User: The target is a reductase from Lentilactobacillus, and the binder is a nanobody (VHH) of 121 residues.

Target sequence: MLYQYRKDYEKITMGLFSLVSELQNMDLVAQEMSWYAAKDDRLIYLWRDPSNNWSGLVGIELQGNQLLVHQLVLTPQSVSQGNYNRIFDDLQDLYPKYQIVVGFENRAAWEKWENAINHA

Starting nanobody: EVQLVESGGGLVKPGGSLRLSCAASGFTGSFDIMAWFRQAPGKEREFVSAIAVFGFAFYVDSVKGRFTISRDNAKNSLYLQMNSLRAEDTAVYYCAANGLGLNKNGEFRYWGQGTLVTVSS

What is the site like?

Expert: It combines helices and loops, mainly target residues Met14 to Val29 and Leu72 to Tyr84, plus Asn53, Glu105 and Asn106. The nanobody covers it with Phe54, Phe56 and Phe58 of CDR2, Leu102 and Lys104 of CDR3, and framework residues Phe47 and Asp61. Numbering is sequential along each chain, with no antibody scheme. All structures and binding outcomes here are computed predictions, not measurements.

User: Call the best design so far the template, beginning with this one. What does K104S do?

Expert: The modelled interaction gets much weaker. Lys104 hydrogen-bonds to the target's Leu72 backbone and Asn106, and lies against target Tyr84, which its own backbone also bonds to. Serine is probably too short to span these partners, and the design has no reliable placement.

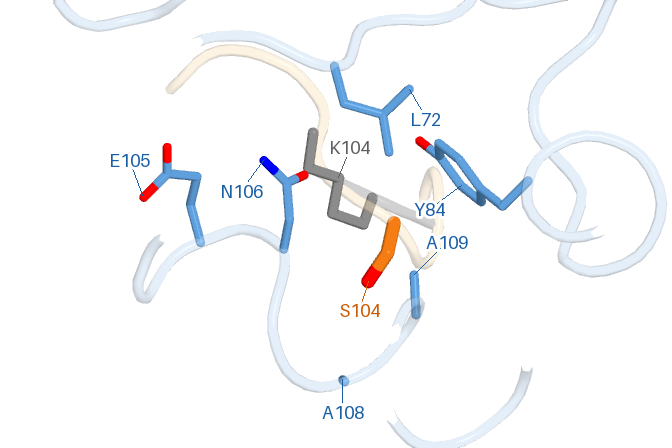
K104S near target Leu72, Tyr84 and Asn106, with the old side chain gray, the new one orange and target residues blue. Dashes in these pictures mark polar contacts in a single prediction; a bond that most other predictions lack is treated as absent in the text.

User: And K104A?

Expert: It is predicted to impair binding severely. The binding mode is again uncertain, but a methyl group cannot supply lysine's side-chain hydrogen bonds.

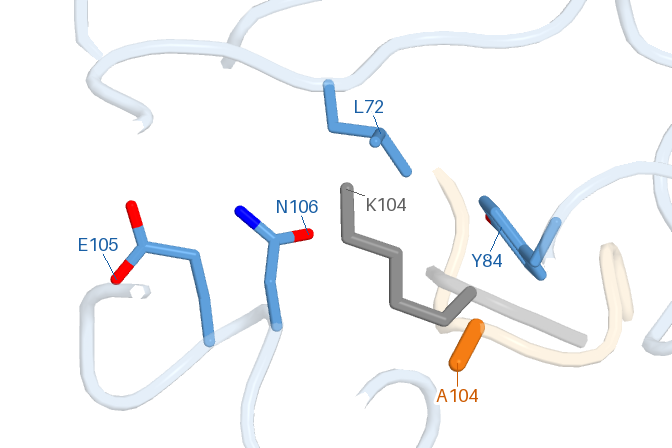
K104A beside target Leu72, Tyr84, Glu105 and Asn106.

User: What about F58T in CDR2?

Expert: This design underperforms badly in silico. The Phe58 ring rests against target Leu19, Thr75 and Pro76. Threonine offers far less nonpolar surface, which may be why no dependable pose emerges.

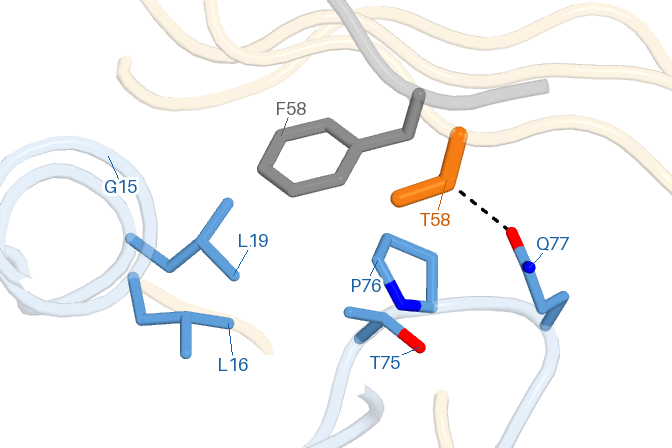
F58T with target Leu19, Thr75 and Pro76.

User: How does D32F in CDR1 fare?

Expert: It is predicted to be harmful. Asp32 only grazes target Ser21, and with phenylalanine the nanobody's position becomes uncertain. A purely hydrophobic ring may be a poor match for this polar edge of the site.

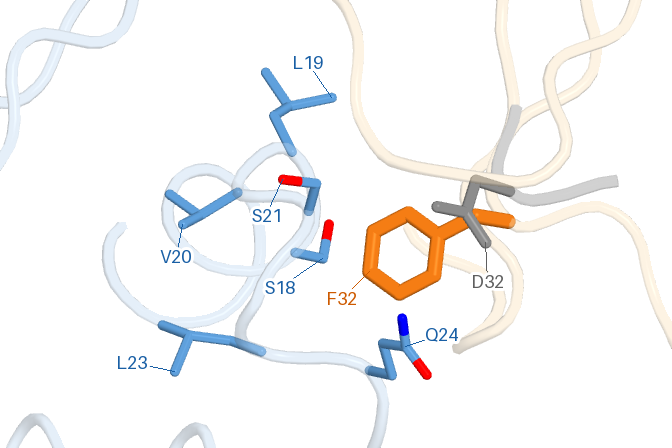
D32F near target Ser18, Ser21 and Gln24.

User: What happens with D32H and G99T together?

Expert: The modelled interface improves, and this design becomes the template. His32 goes beyond aspartate's marginal contact, hydrogen-bonding to the target's Ser18 backbone and leaning on target Gln24. The binder's Gly101 backbone also gains a bond to target Ser21, and Lys104 meets target Glu105. Thr99, like the glycine before it, makes no lasting contact. A ring that can hydrogen-bond plausibly suits this edge, though neither substitution can be credited alone.

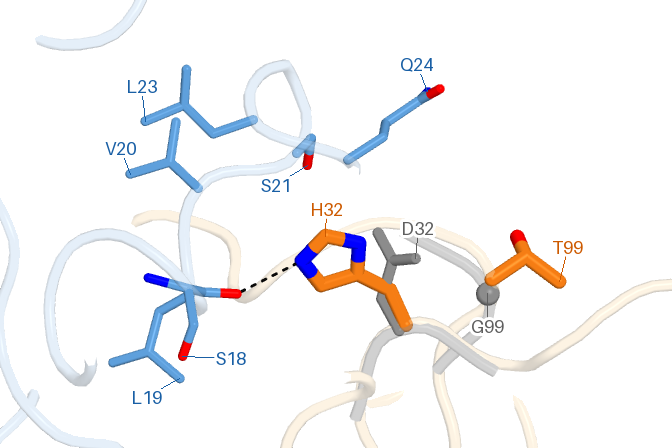
D32H and G99T with target Ser18, Ser21 and Gln24.

User: On that template, what do F56T and G101S do?

Expert: The modelled interface deteriorates sharply, leaving no trustworthy pose. In the template, Phe56 covers target Met14, Gly15 and Met26, while the Gly101 backbone bonds to target Ser21. Threonine may leave that helical patch uncovered, or serine may restrict the CDR3 backbone; their effects cannot be separated.

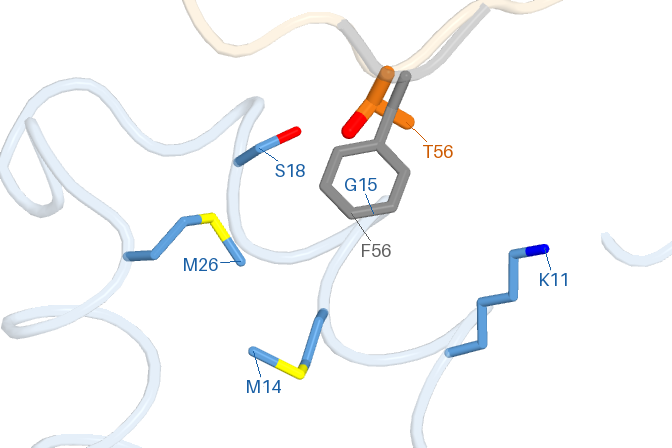
F56T against target Met14, Gly15 and Met26.

User: And F54E with Y59T?

Expert: The pair is predicted to impair binding greatly. Phe54 spreads across target Ser18, Gln24, Asn25, Met26 and Val29, of which glutamate keeps only Met26. The backbone hydrogen bond from binder Tyr59 to target Gln77 fades to a glancing contact with threonine. Either loss could matter.

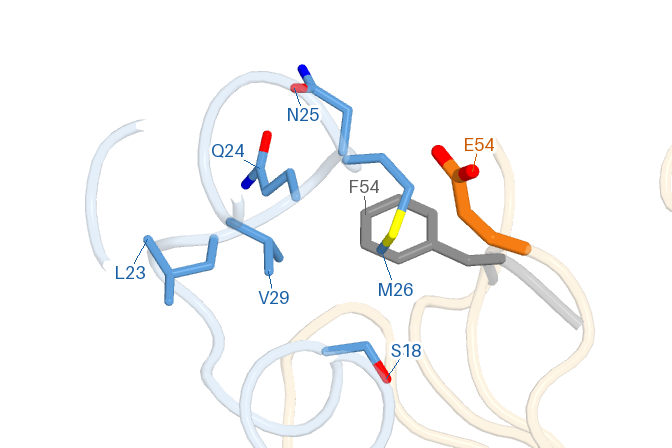
F54E among target Ser18, Gln24, Met26 and Val29.

User: What does K104A do on the current template?

Expert: The modelled interaction gets weaker. Alanine loses the bonds to target Leu72, Tyr84 and Asn106 and merely brushes Glu105. Binder Leu102 and Phe108 pick up contacts with target Leu19 and Pro76 respectively, apparently too little to compensate.

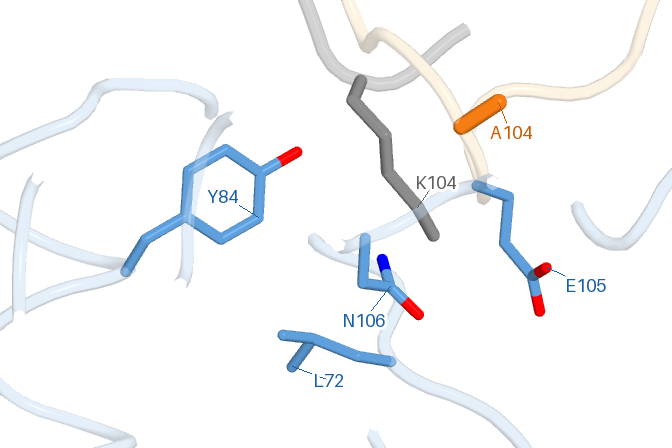
K104A with target Leu72, Tyr84, Glu105 and Asn106.

User: How about A50W with F56L?

Expert: In silico, this design underperforms by a wide margin, and its placement is unreliable. Ala50 lies just within reach of target Pro76, so tryptophan might crowd the interface. Leucine might also cover target Met14, Gly15 and Met26 less well than the flat Phe56 ring.

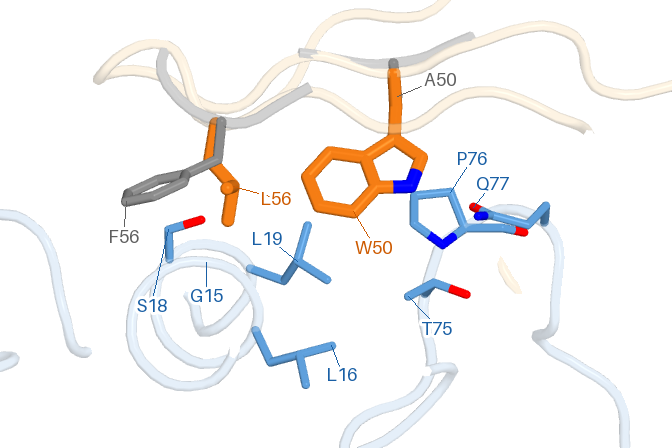
A50W and F56L laid onto the template's pose, near target Gly15, Leu19 and Pro76.

User: What is the outcome for F58V?

Expert: It is predicted to be very harmful. Valine loses the ring's contact with target Leu19 and only skims Thr75, Pro76 and Gln77. Binder Phe56 leaves target Met14 for Leu16 and Leu19, perhaps shifting toward the vacated space.

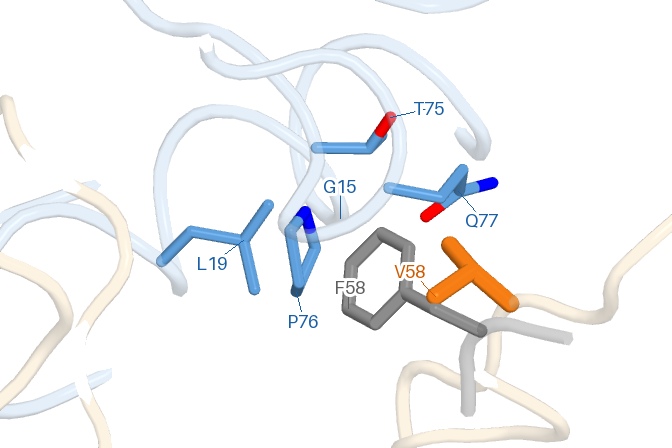
F58V facing target Leu19, Thr75, Pro76 and Gln77.

User: And F58L combined with G106A?

Expert: The modelled interface deteriorates greatly. Leucine still reaches target Leu19, Thr75 and Pro76, and Ala106 sits against target Pro76 and Val79, where glycine hardly met Val79. Those contacts don't explain the drop, although binder Phe56 again abandons target Met14, this time for Ile12, Leu16 and Leu19.

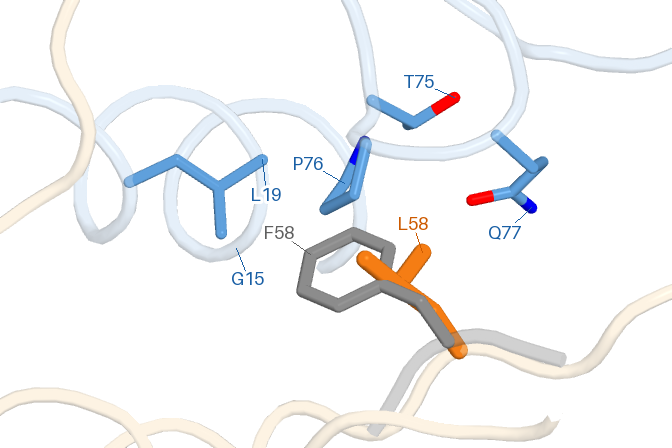
F58L near target Leu19, Thr75 and Pro76.

User: What about F58L alone?

Expert: The modelled interaction gets much weaker, so the drop does not require G106A. Leucine keeps target Thr75 and Pro76 but loses Leu19. Binder Phe56 trades target Met14 for Ile12 and Leu19, and binder Gly101 loses its bond to target Ser21. Hydrophobicity alone seems insufficient at position 58, where the ring's size and shape may keep neighbouring contacts in place.

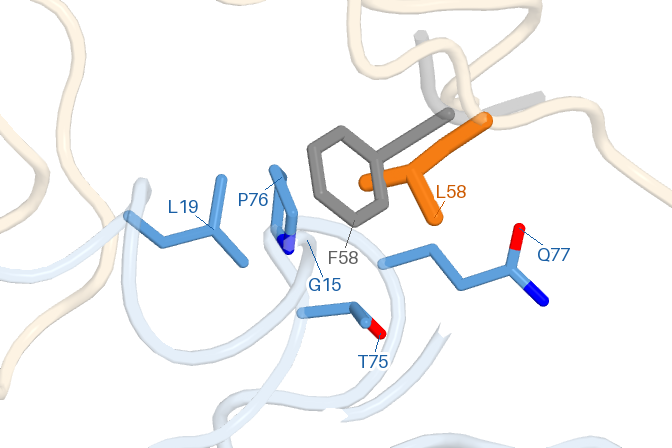
F58L with target Gly15, Leu19, Thr75 and Pro76.

User: How does L100K in CDR3 fare?

Expert: It is predicted to improve binding greatly, and it joins D32H and G99T in the template. Lysine, like leucine, only grazes target Ser21. Elsewhere, binder Ala52 gains contact with target Ser18, while Lys104 loses target Glu105. These small shifts don't account for so large a gain. Possibly a charged side chain suits a solvent-facing position better.

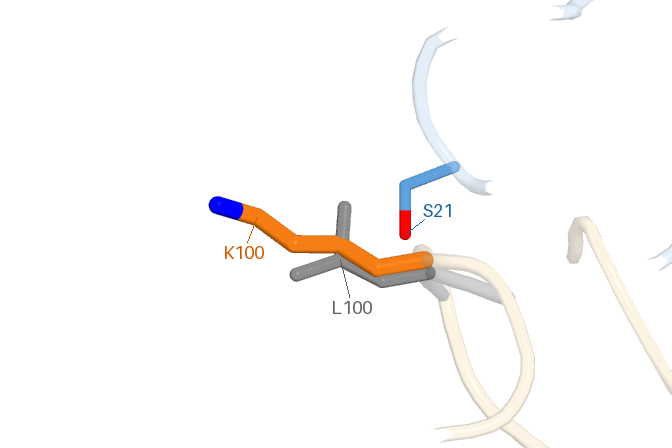
L100K beside target Ser21.

User: What does A57T do?

Expert: This design outperforms the template in silico and replaces it. Neither alanine nor threonine holds a contact with the target, though Lys104 regains target Glu105. Beta-branched threonine might steady the backbone between binder Phe56 and Phe58, but the contacts give no direct explanation.

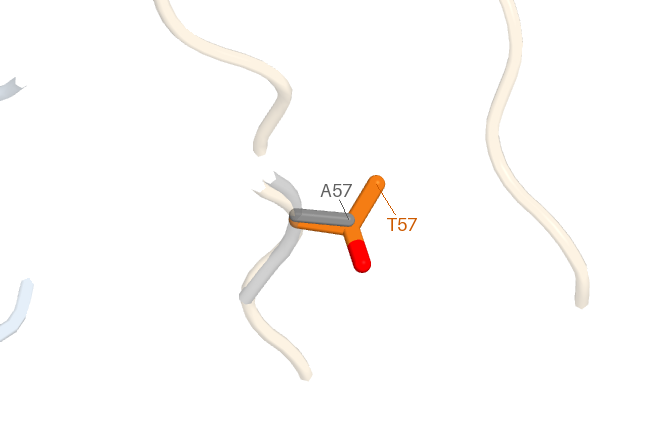
A57T, with no target residue close enough to be drawn.

User: And K104L?

Expert: The modelled interface deteriorates steeply. Leucine keeps the backbone bond and side-chain contact with target Tyr84 and reaches Ala109, but gives up target Glu105 and the bonds to Leu72 and Asn106. Together with serine and alanine, this suggests that the position needs lysine's amino group at the end of a long chain.

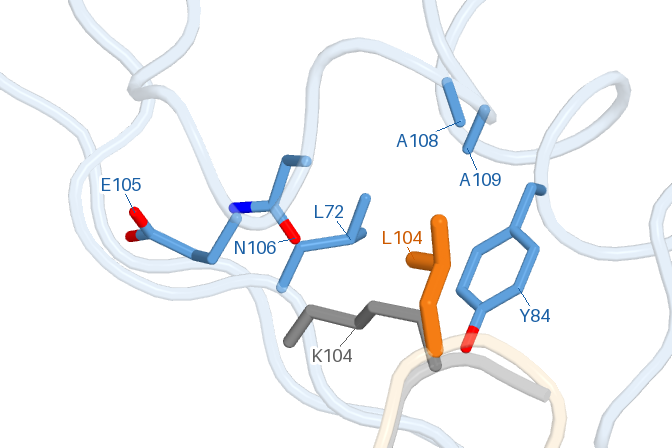
K104L among target Leu72, Tyr84, Asn106 and Ala109.

User: What happens with I33T and F54Y?

Expert: Together they are predicted to be very harmful. Tyr54 adds a hydrogen bond to the target's Gln24 backbone but loses phenylalanine's contacts with target Ser18 and Val29. Ile33 lightly touches target Leu19 and Pro76, whereas threonine brushes only Leu19, and binder His32 loses target Ser21. The hydroxyl may displace the ring, but I33T could equally be responsible.

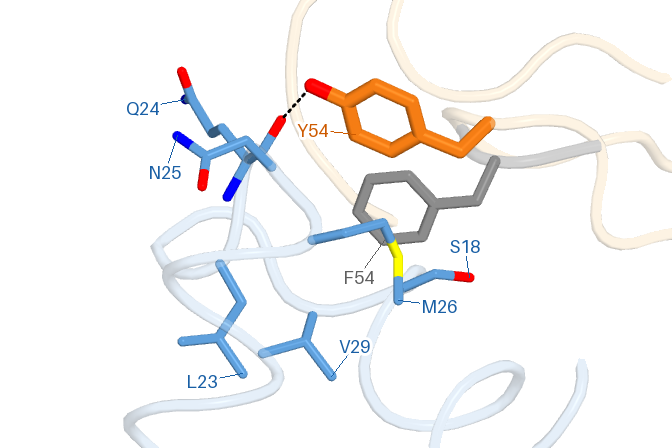
F54Y near target Ser18, Gln24, Met26 and Val29.

User: How about F54N?

Expert: The modelled interaction gets far weaker. Asparagine hydrogen-bonds to target Ser18 and keeps Met26, but loses Gln24, Asn25 and Val29. Binder Val53 moves from target Ser18 to Gln24, Phe58 loses target Pro76, and Tyr59 loses its bond to target Gln77. Binder Leu102 and Asn103 gain contacts with target Leu19 and Val20, yet neither these nor the new bond seem to replace the ring's broad coverage.

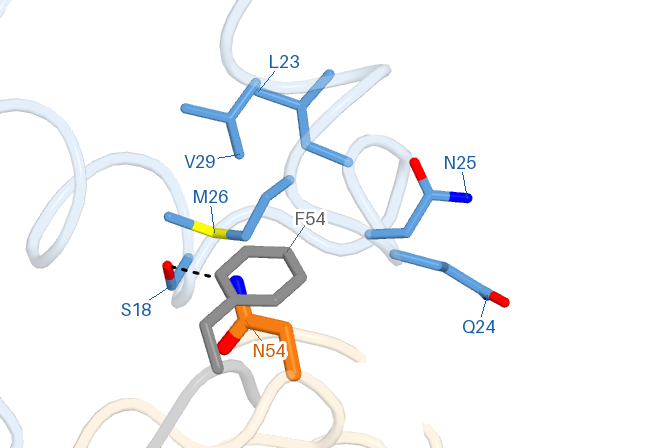
F54N with target Ser18, Gln24, Asn25 and Met26.

User: Which design is best overall, and what does this target want from a binder?

Expert: The best carries D32H, A57T, G99T and L100K, and it far outperforms the starting design in silico, with a confidently predicted interface.

Its sequence: EVQLVESGGGLVKPGGSLRLSCAASGFTGSFHIMAWFRQAPGKEREFVSAIAVFGFTFYVDSVKGRFTISRDNAKNSLYLQMNSLRAEDTAVYYCAANTKGLNKNGEFRYWGQGTLVTVSS

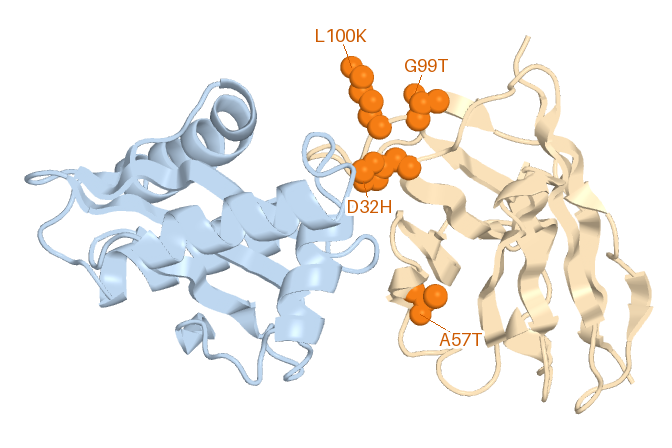
The whole final complex, with the target pale blue, the binder pale orange and side chains that differ from the start as orange spheres.

The predictions favor phenylalanines in CDR2: Phe54 over target Ser18, Gln24 to Met26 and Val29, Phe56 over target Met14, Gly15 and Ser18, and Phe58 over target Leu19, Thr75 and Pro76. The case for Phe56 is less direct, since it changes only alongside other substitutions. They also favor Lys104, a long hydrogen-bond donor that reaches the target's Leu72 backbone and Asn106.

Around this core, binder Phe47 and Leu102 meet target Pro76, while Asp61 and the backbones of Tyr59, Gly101 and Leu102 add hydrogen bonds. Polar residues are preferred at the margins: His32 together with Thr99, plus Lys100 and Thr57.

The predictions argue against smaller side chains at binder positions 54 and 58, even hydrophobic ones at 58, against phenylalanine at 32, and against short or nonpolar residues at 104. An added hydrogen bond is not expected to pay for losing a ring's broad contact.